The binder covers a surface of an Smr domain-containing protein from unclassified Nitrospirota where a helix lies beside a strand and its neighbouring loops. Charged and aromatic side chains line the helix, and part of the strand's backbone is open to hydrogen bonding.

The target sequence is MPEALEEVERFLDRATLSGFSSAMIIHGIGTGALKMAVTELLKDHPLVSALRPGKPEEGGPGVTVAELKT

The binder is a nanobody that starts as QVQLQESGGGLVMTGGSLRLSCAVSGRTVSDLVMAWFRQAPGKEREFVSGMIVITGKTYSADSVKDRFTISRDKTKNTVYLQMNSLKPEDTAVYYCAATGFAVDSPNTEEDLYDYWGQGTQVTVSS

Structure prediction before any mutation:
Amino acid sequence: MPEALEEVERFLDRATLSGFSSAMIIHGIGTGALKMAVTELLKDHPLVSALRPGKPEEGGPGVTVAELKT
Amino acid sequence: QVQLQESGGGLVMTGGSLRLSCAVSGRTVSDLVMAWFRQAPGKEREFVSGMIVITGKTYSADSVKDRFTISRDKTKNTVYLQMNSLKPEDTAVYYCAATGFAVDSPNTEEDLYDYWGQGTQVTVSS
């Protein structure tokens, strides 16, 4: 769990520095614990402007999409 | 944790074919973005082909897009690179890479990948 959240933080820094406007976080369905932890991390994150679940073509409930502040 | 093991490299004549395999352990391949990179002697490592496994969307570098195909076998938790019409300039060490993230353009930068295999040598002779 903490290792996965550290990976998300590191990824957000890389994606923002590279100028990407959105990112998919692929966490799977499982028990929902990782999804919930990712959602809590991102909902007030300074690099994230919006958060939503994945659309069916994006992988559905196994994916969270973050809009990134540019 | 996530471990990647490449296999299937070797010596092949110009015009020949090889299939590389990347076996994934520690995580289901369906939750990953998988890619192949290659590094020729004296050159920087470059992107070859990748797949967002959960959606099946693929992307390949222009230099290989009509000759190389990335695919997956979820029951074996393995990703493949089929390389056809091989040329001497395809000679390189080929690396499998993985990450749990996709960006709004193809994941072609190696810094986006957290997990790497040790590489397998492909040599294309005249």

Residues are numbered sequentially along each chain, without an antibody numbering scheme. Every structure here is a model, and every effect on binding is computed from it rather than measured. Changes are always in the binder, and each mutant is compared with the baseline, the best design so far.

The first mutant combines R27Y in CDR1 with F101L, A102L and Y115H in CDR3. Originally, R27 and A102 hydrogen-bond to the target's backbone at I26 and M24, F101 rests against its E7, V8, F11 and I25, and Y115 bonds to its E7. The predicted consequence for complex formation is a large loss. No reliable pose emerges, so the cause cannot be located.

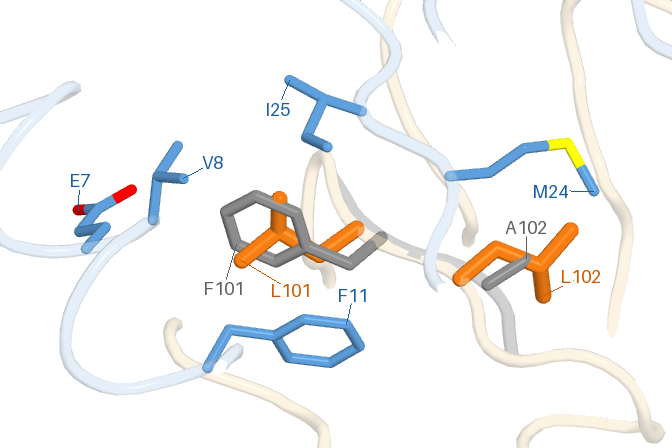
F101L and A102L near target E7, V8, F11, M24 and I25, with old side chains gray, new ones orange and target residues blue. Each close-up shows one of several predicted models, with close polar atoms joined by dashes; only those that persist from model to model count as bonds in the text.

D31I, D104I, Y113Q and D114W come next. D31 and Y113 only graze the target, but D104 hydrogen-bonds to its S21 and S22, and D114 pairs with its R14. This mutant is predicted to be far looser than the baseline and has no dependable pose. Replacing polar anchors with hydrophobic groups is a plausible cause.

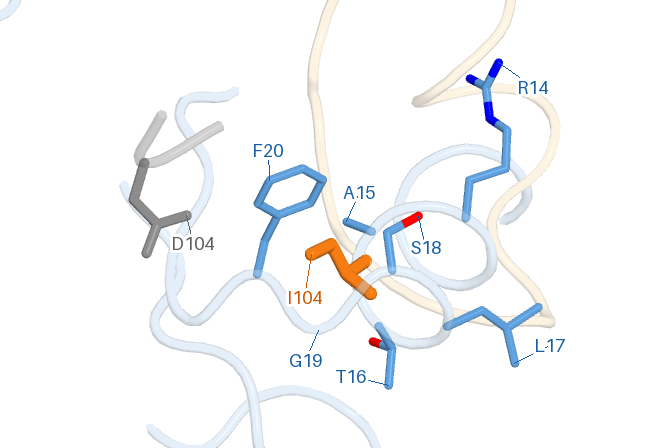
D104I, overlaid on the earlier pose, beside target R14 through F20.

A102W enlarges an alanine that touches the target's M24 and bonds to its backbone. Predicted binding goes down. The indole reaches target I26, E58 and V63, but binder R27 and D104 lose their bonds to the backbone of target I26 and S22. Fitting the ring here may disturb its neighbours.

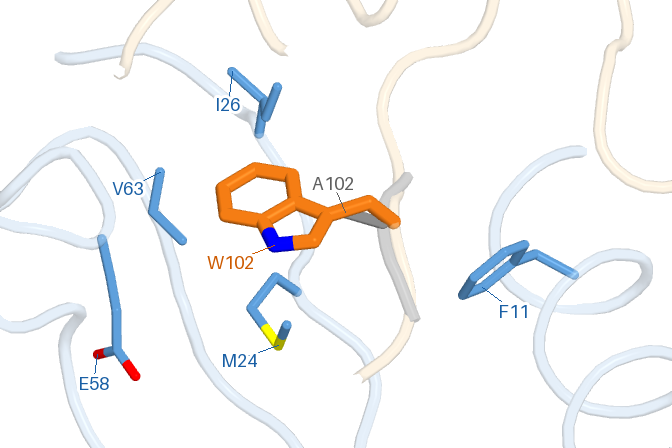
A102W with target F11, M24, I26, E58 and V63.

F101I, A102L, V103F and D111Y rework CDR3. The first three positions cover the target's F11, F20, M24 and I25, while D111 bonds through its backbone to target R14. The modelled grip loosens. F103 and Y111 add contacts, including packing against target R14, but I101 no longer reaches target E7 or V8. Extra contact evidently need not mean a better fit.

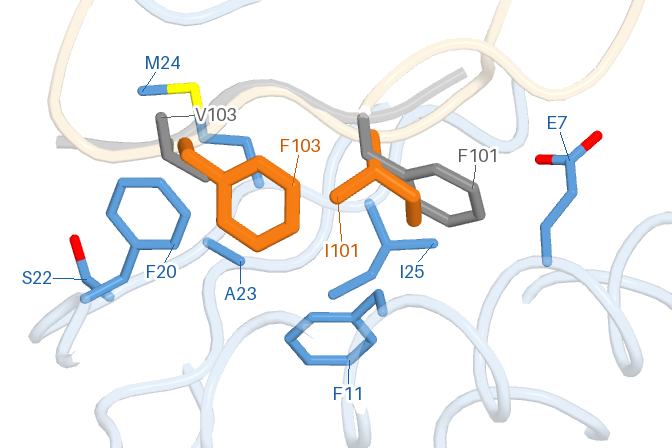
F101I and V103F among target E7, F11, F20 and S22 through I25.

D31N, S105R, L112F and Y113N alter residues that merely brush the target, D31 near its I26 and the others around its F11, R14 and F20. The computed effect on association is a large loss, with no trustworthy pose. The sparse original contacts do not explain this, though these residues may support the loops' shape.

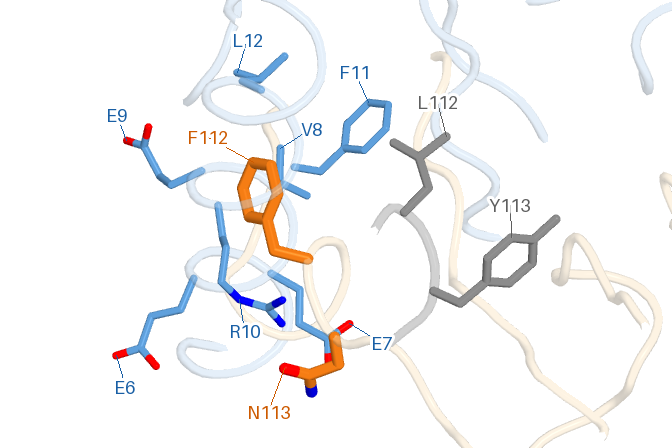
L112F and Y113N, overlaid on the earlier pose, beside target E6 through L12.

D111E lengthens the acid whose backbone bonds to the target's R14. The mutant is predicted to be on par with the baseline. The same bond persists and nothing is added, as suits a contact made by the main chain.

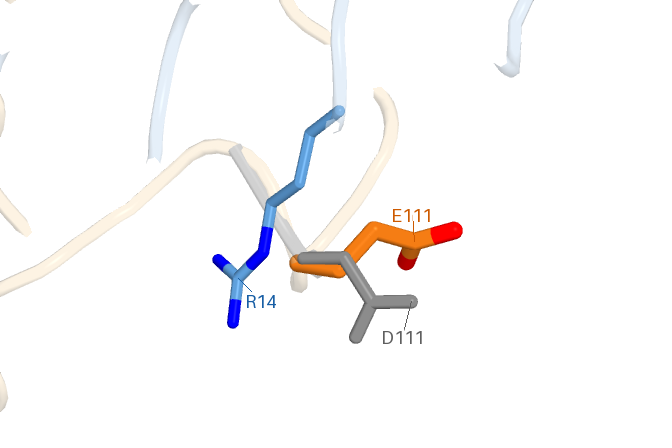
D111E beside target R14.

D31W puts a large ring where aspartate skims the target's I26, H27 and G28. Predicted binding stays put. Tryptophan lies against target I26, G28, I29 and G62, so there is room here, but covering this edge seems to bring little.

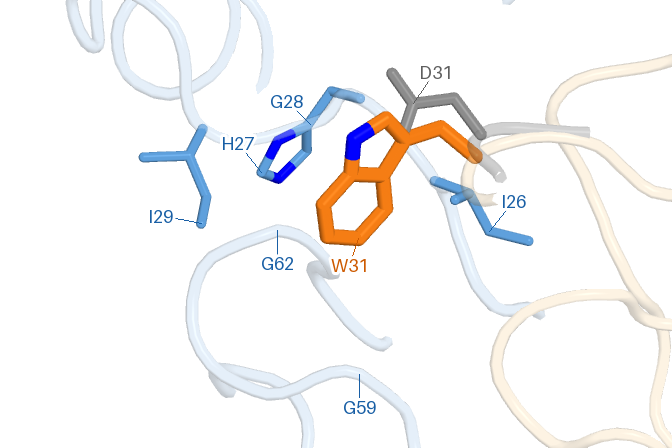
D31W with target I26 through I29, G59 and G62.

A102P changes the residue that pairs backbone to backbone with the target's M24. The predicted grip loosens sharply, and no convincing pose is found. Proline has no amide hydrogen to donate and restricts the chain's geometry, either of which could break the strand pairing.

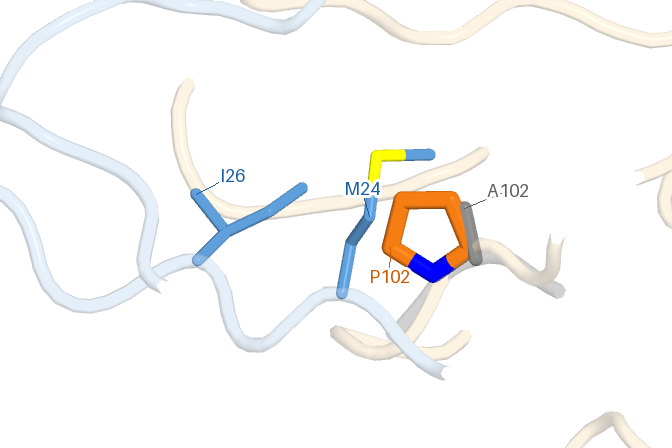
A102P near target M24 and I26.

D111W replaces the acid whose only contact is its backbone bond to the target's R14. The predicted result for complex formation is a large gain, and this mutant becomes the baseline. The indole settles against target F11, R14, A15 and F20, although that backbone bond and binder D114's salt bridge to target R14 disappear. Burying this largely hydrophobic patch probably outweighs both, and glutamate is too polar to offer the same.

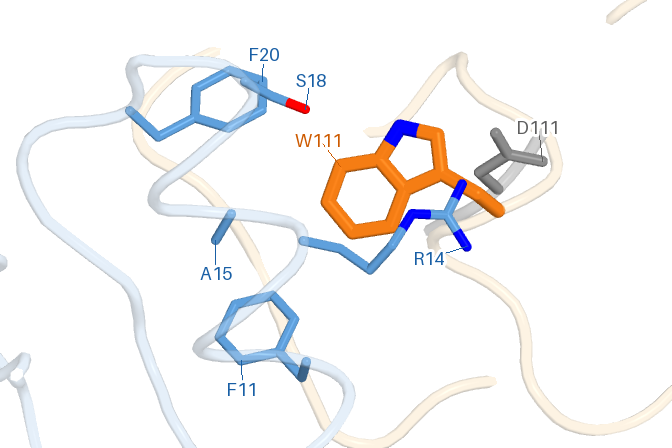
D111W with target F11, R14, A15, S18 and F20.

G100V, F101I, V103A and S105A follow. G100 pairs with the target's I26 backbone, F101 and V103 both touch its F11, and S105 grazes its F20. The mutant is predicted to bind more loosely than the baseline. V100 keeps the pairing, but I101 loses target E7 and I25, and A103 loses target F11. Thinner hydrophobic packing is a likely contributor.

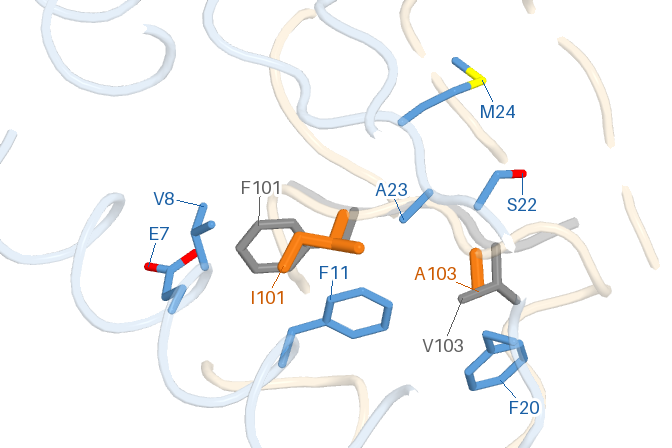
F101I and V103A among target E7, V8, F11, F20 and S22 through M24.

S30D and D31L in CDR1 join T55I in CDR2 and A102W. S30 has no steady partner, D31 skims the target's I26, T55 touches its E58, and A102 its M24. Predicted binding goes up, and all four changes are carried forward. L31 and W102 now both lean on target I26, I55 retains target E58, and binder R27 trades its backbone bond for a salt bridge with target E7. Since A102W alone is unfavourable on the starting design, its value may depend on these companions or on W111.

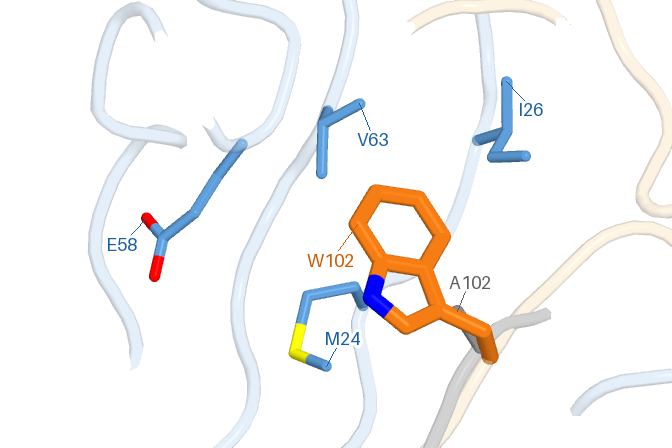
A102W with target M24, I26, E58 and V63.

R27F, L31P, D104G and L112R are tested together. R27 pairs with the target's E3 and E7, L31 touches its I26, D104 bonds to its S21 and S22, and L112 now covers its F11 and F20. The computed grip loosens greatly, leaving no credible pose. Lost polar bonds and a charge placed against aromatic rings could both contribute.

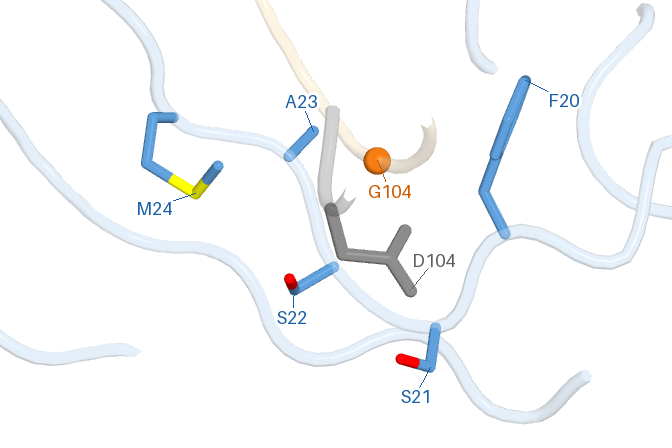
D104G, overlaid on the earlier pose, beside target F20 through M24.

D30N, F101W, D104F and S105T alter two marginal contacts, along with F101 on the target's F11 and I25 and D104 at its S21 and S22. The predicted consequence is a large loss of binding, without a settled pose. Phenylalanine cannot reproduce aspartate's side-chain bonds, and tryptophan may crowd position 101, but neither is tested alone.

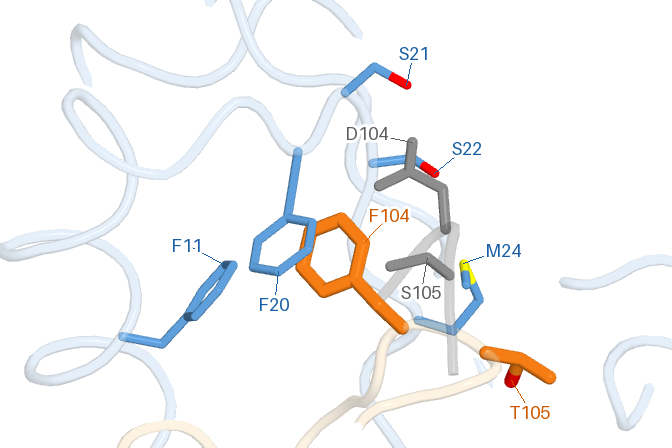
D104F and S105T, overlaid on the earlier pose, near target F11, F20, S21, S22 and M24.

G56D adds an acid at a CDR2 position with no lasting target contact. Binding is predicted to match the baseline, which is retained. The aspartate finds no partner either, consistent with a position outside the interface.

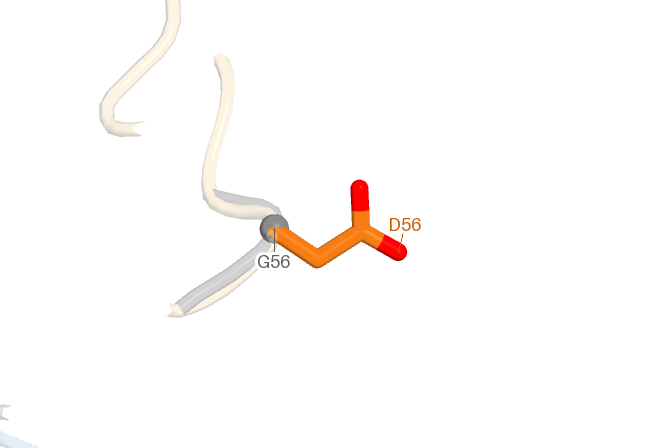
G56D, with no target residue close enough to be drawn.

L32I, D104P, L112Y and Y115W change a faint contact with the target's I26, the bonds to its S21 and S22, packing against its F11 and F20, and a bond to its E7, respectively. Predicted binding falls steeply, and the pose is uncertain. Proline at 104 removes both the carboxylate and the backbone donor, which may account for part of the drop.

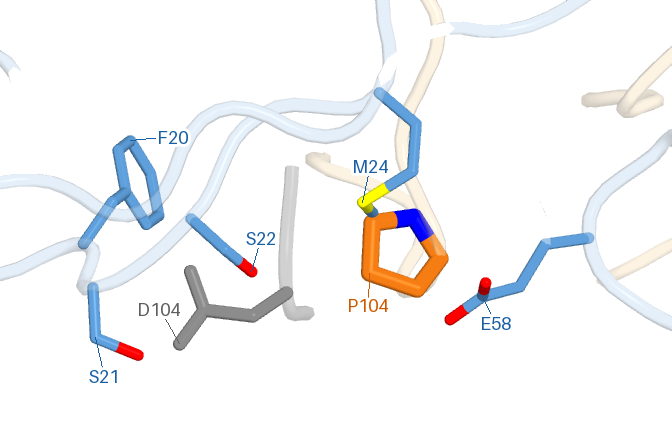
D104P, overlaid on the earlier pose, near target F20, S21, S22, M24 and E58.

F101L, W102V, V103I and D104T rewrite the stretch that runs along the target's strand and covers its F11 and F20. The modelled grip loosens greatly. L101 and I103 still pack, but V102 touches only target M24, and T104 loses every bond to target S21 and S22. Those two positions are the likeliest sources of the loss.

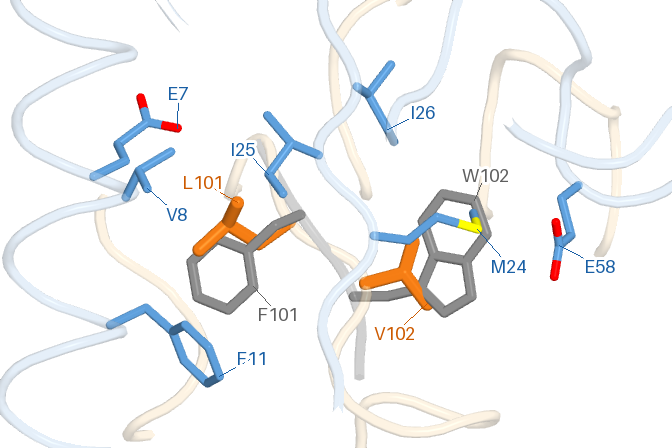
W102V and F101L among target E7, V8, F11, M24 through I26 and E58.

V53P, I54L and G56D in CDR2 accompany S105T. Of the old residues, I54 rests on the target's I26 and G59, S105 grazes its F20, and the others make no steady contact. The predicted effect on complex formation is a gain, making this the baseline. The new residues have the same partners, so contacts do not explain the result. G56D is neutral alone, and proline might stiffen the loop.

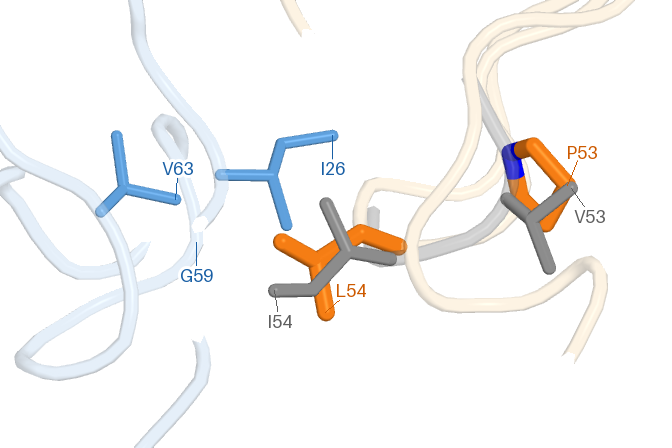
I54L and V53P near target I26, G59 and V63.

I55V, F101Y, W102G and Y115F change residues that touch, in turn, the target's E58, its F11 and I25, its M24, I26 and E58, and its E7. This mutant is predicted to be far looser than the baseline. Y101 gains a hydrogen bond to target E7, but F115 loses one, G102 keeps only its backbone pairing, and the binder's N-terminus leaves target E3. The space vacated by the indole probably contributes.

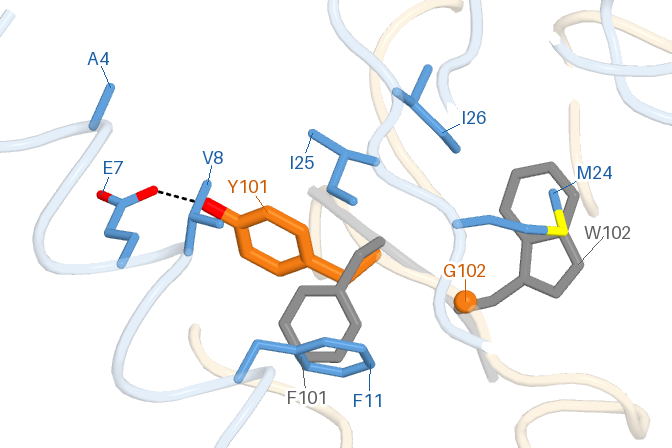
F101Y and W102G among target A4, E7, V8, F11 and M24 through I26.

The best design overall carries S30D, D31L, V53P, I54L, T55I, G56D, A102W, S105T and D111W. Its modelled interface is confident, and it is predicted to bind far better than the starting nanobody.

Its sequence is QVQLQESGGGLVMTGGSLRLSCAVSGRTVDLLVMAWFRQAPGKEREFVSGMIPLIDKTYSADSVKDRFTISRDKTKNTVYLQMNSLKPEDTAVYYCAATGFWVDTPNTEEWLYDYWGQGTQVTVSS

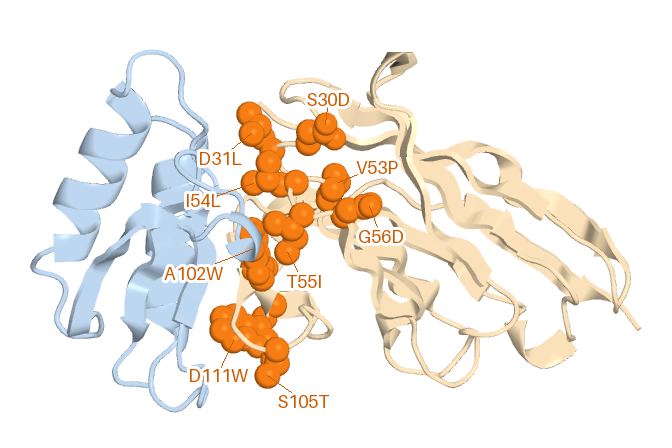
The final complex, with the target pale blue, the binder pale orange and side chains that differ from the start as orange spheres.

The predictions favor a binder whose CDR3 pairs with the target's strand through the backbones of G100, W102 and D104, while F101, V103, L112 and W111 cover the target's F11 and F20 patch. Tryptophan at 111 is the clearest single improvement. Tryptophan at 102 is favored only in a design that includes other changes, where it shares target I26 with binder L31 and L54. Around this core, the models favor keeping binder R27 and Y115 against the target's acidic E3 and E7, and aspartate at 104 against its S21 and S22.

The predictions argue against proline at 102 and, less directly, against replacing D104, F101 or L112, since every mutant that does so fares worse, though always with other changes present. Added bulk at 31 or charge at 56 is expected to achieve little alone.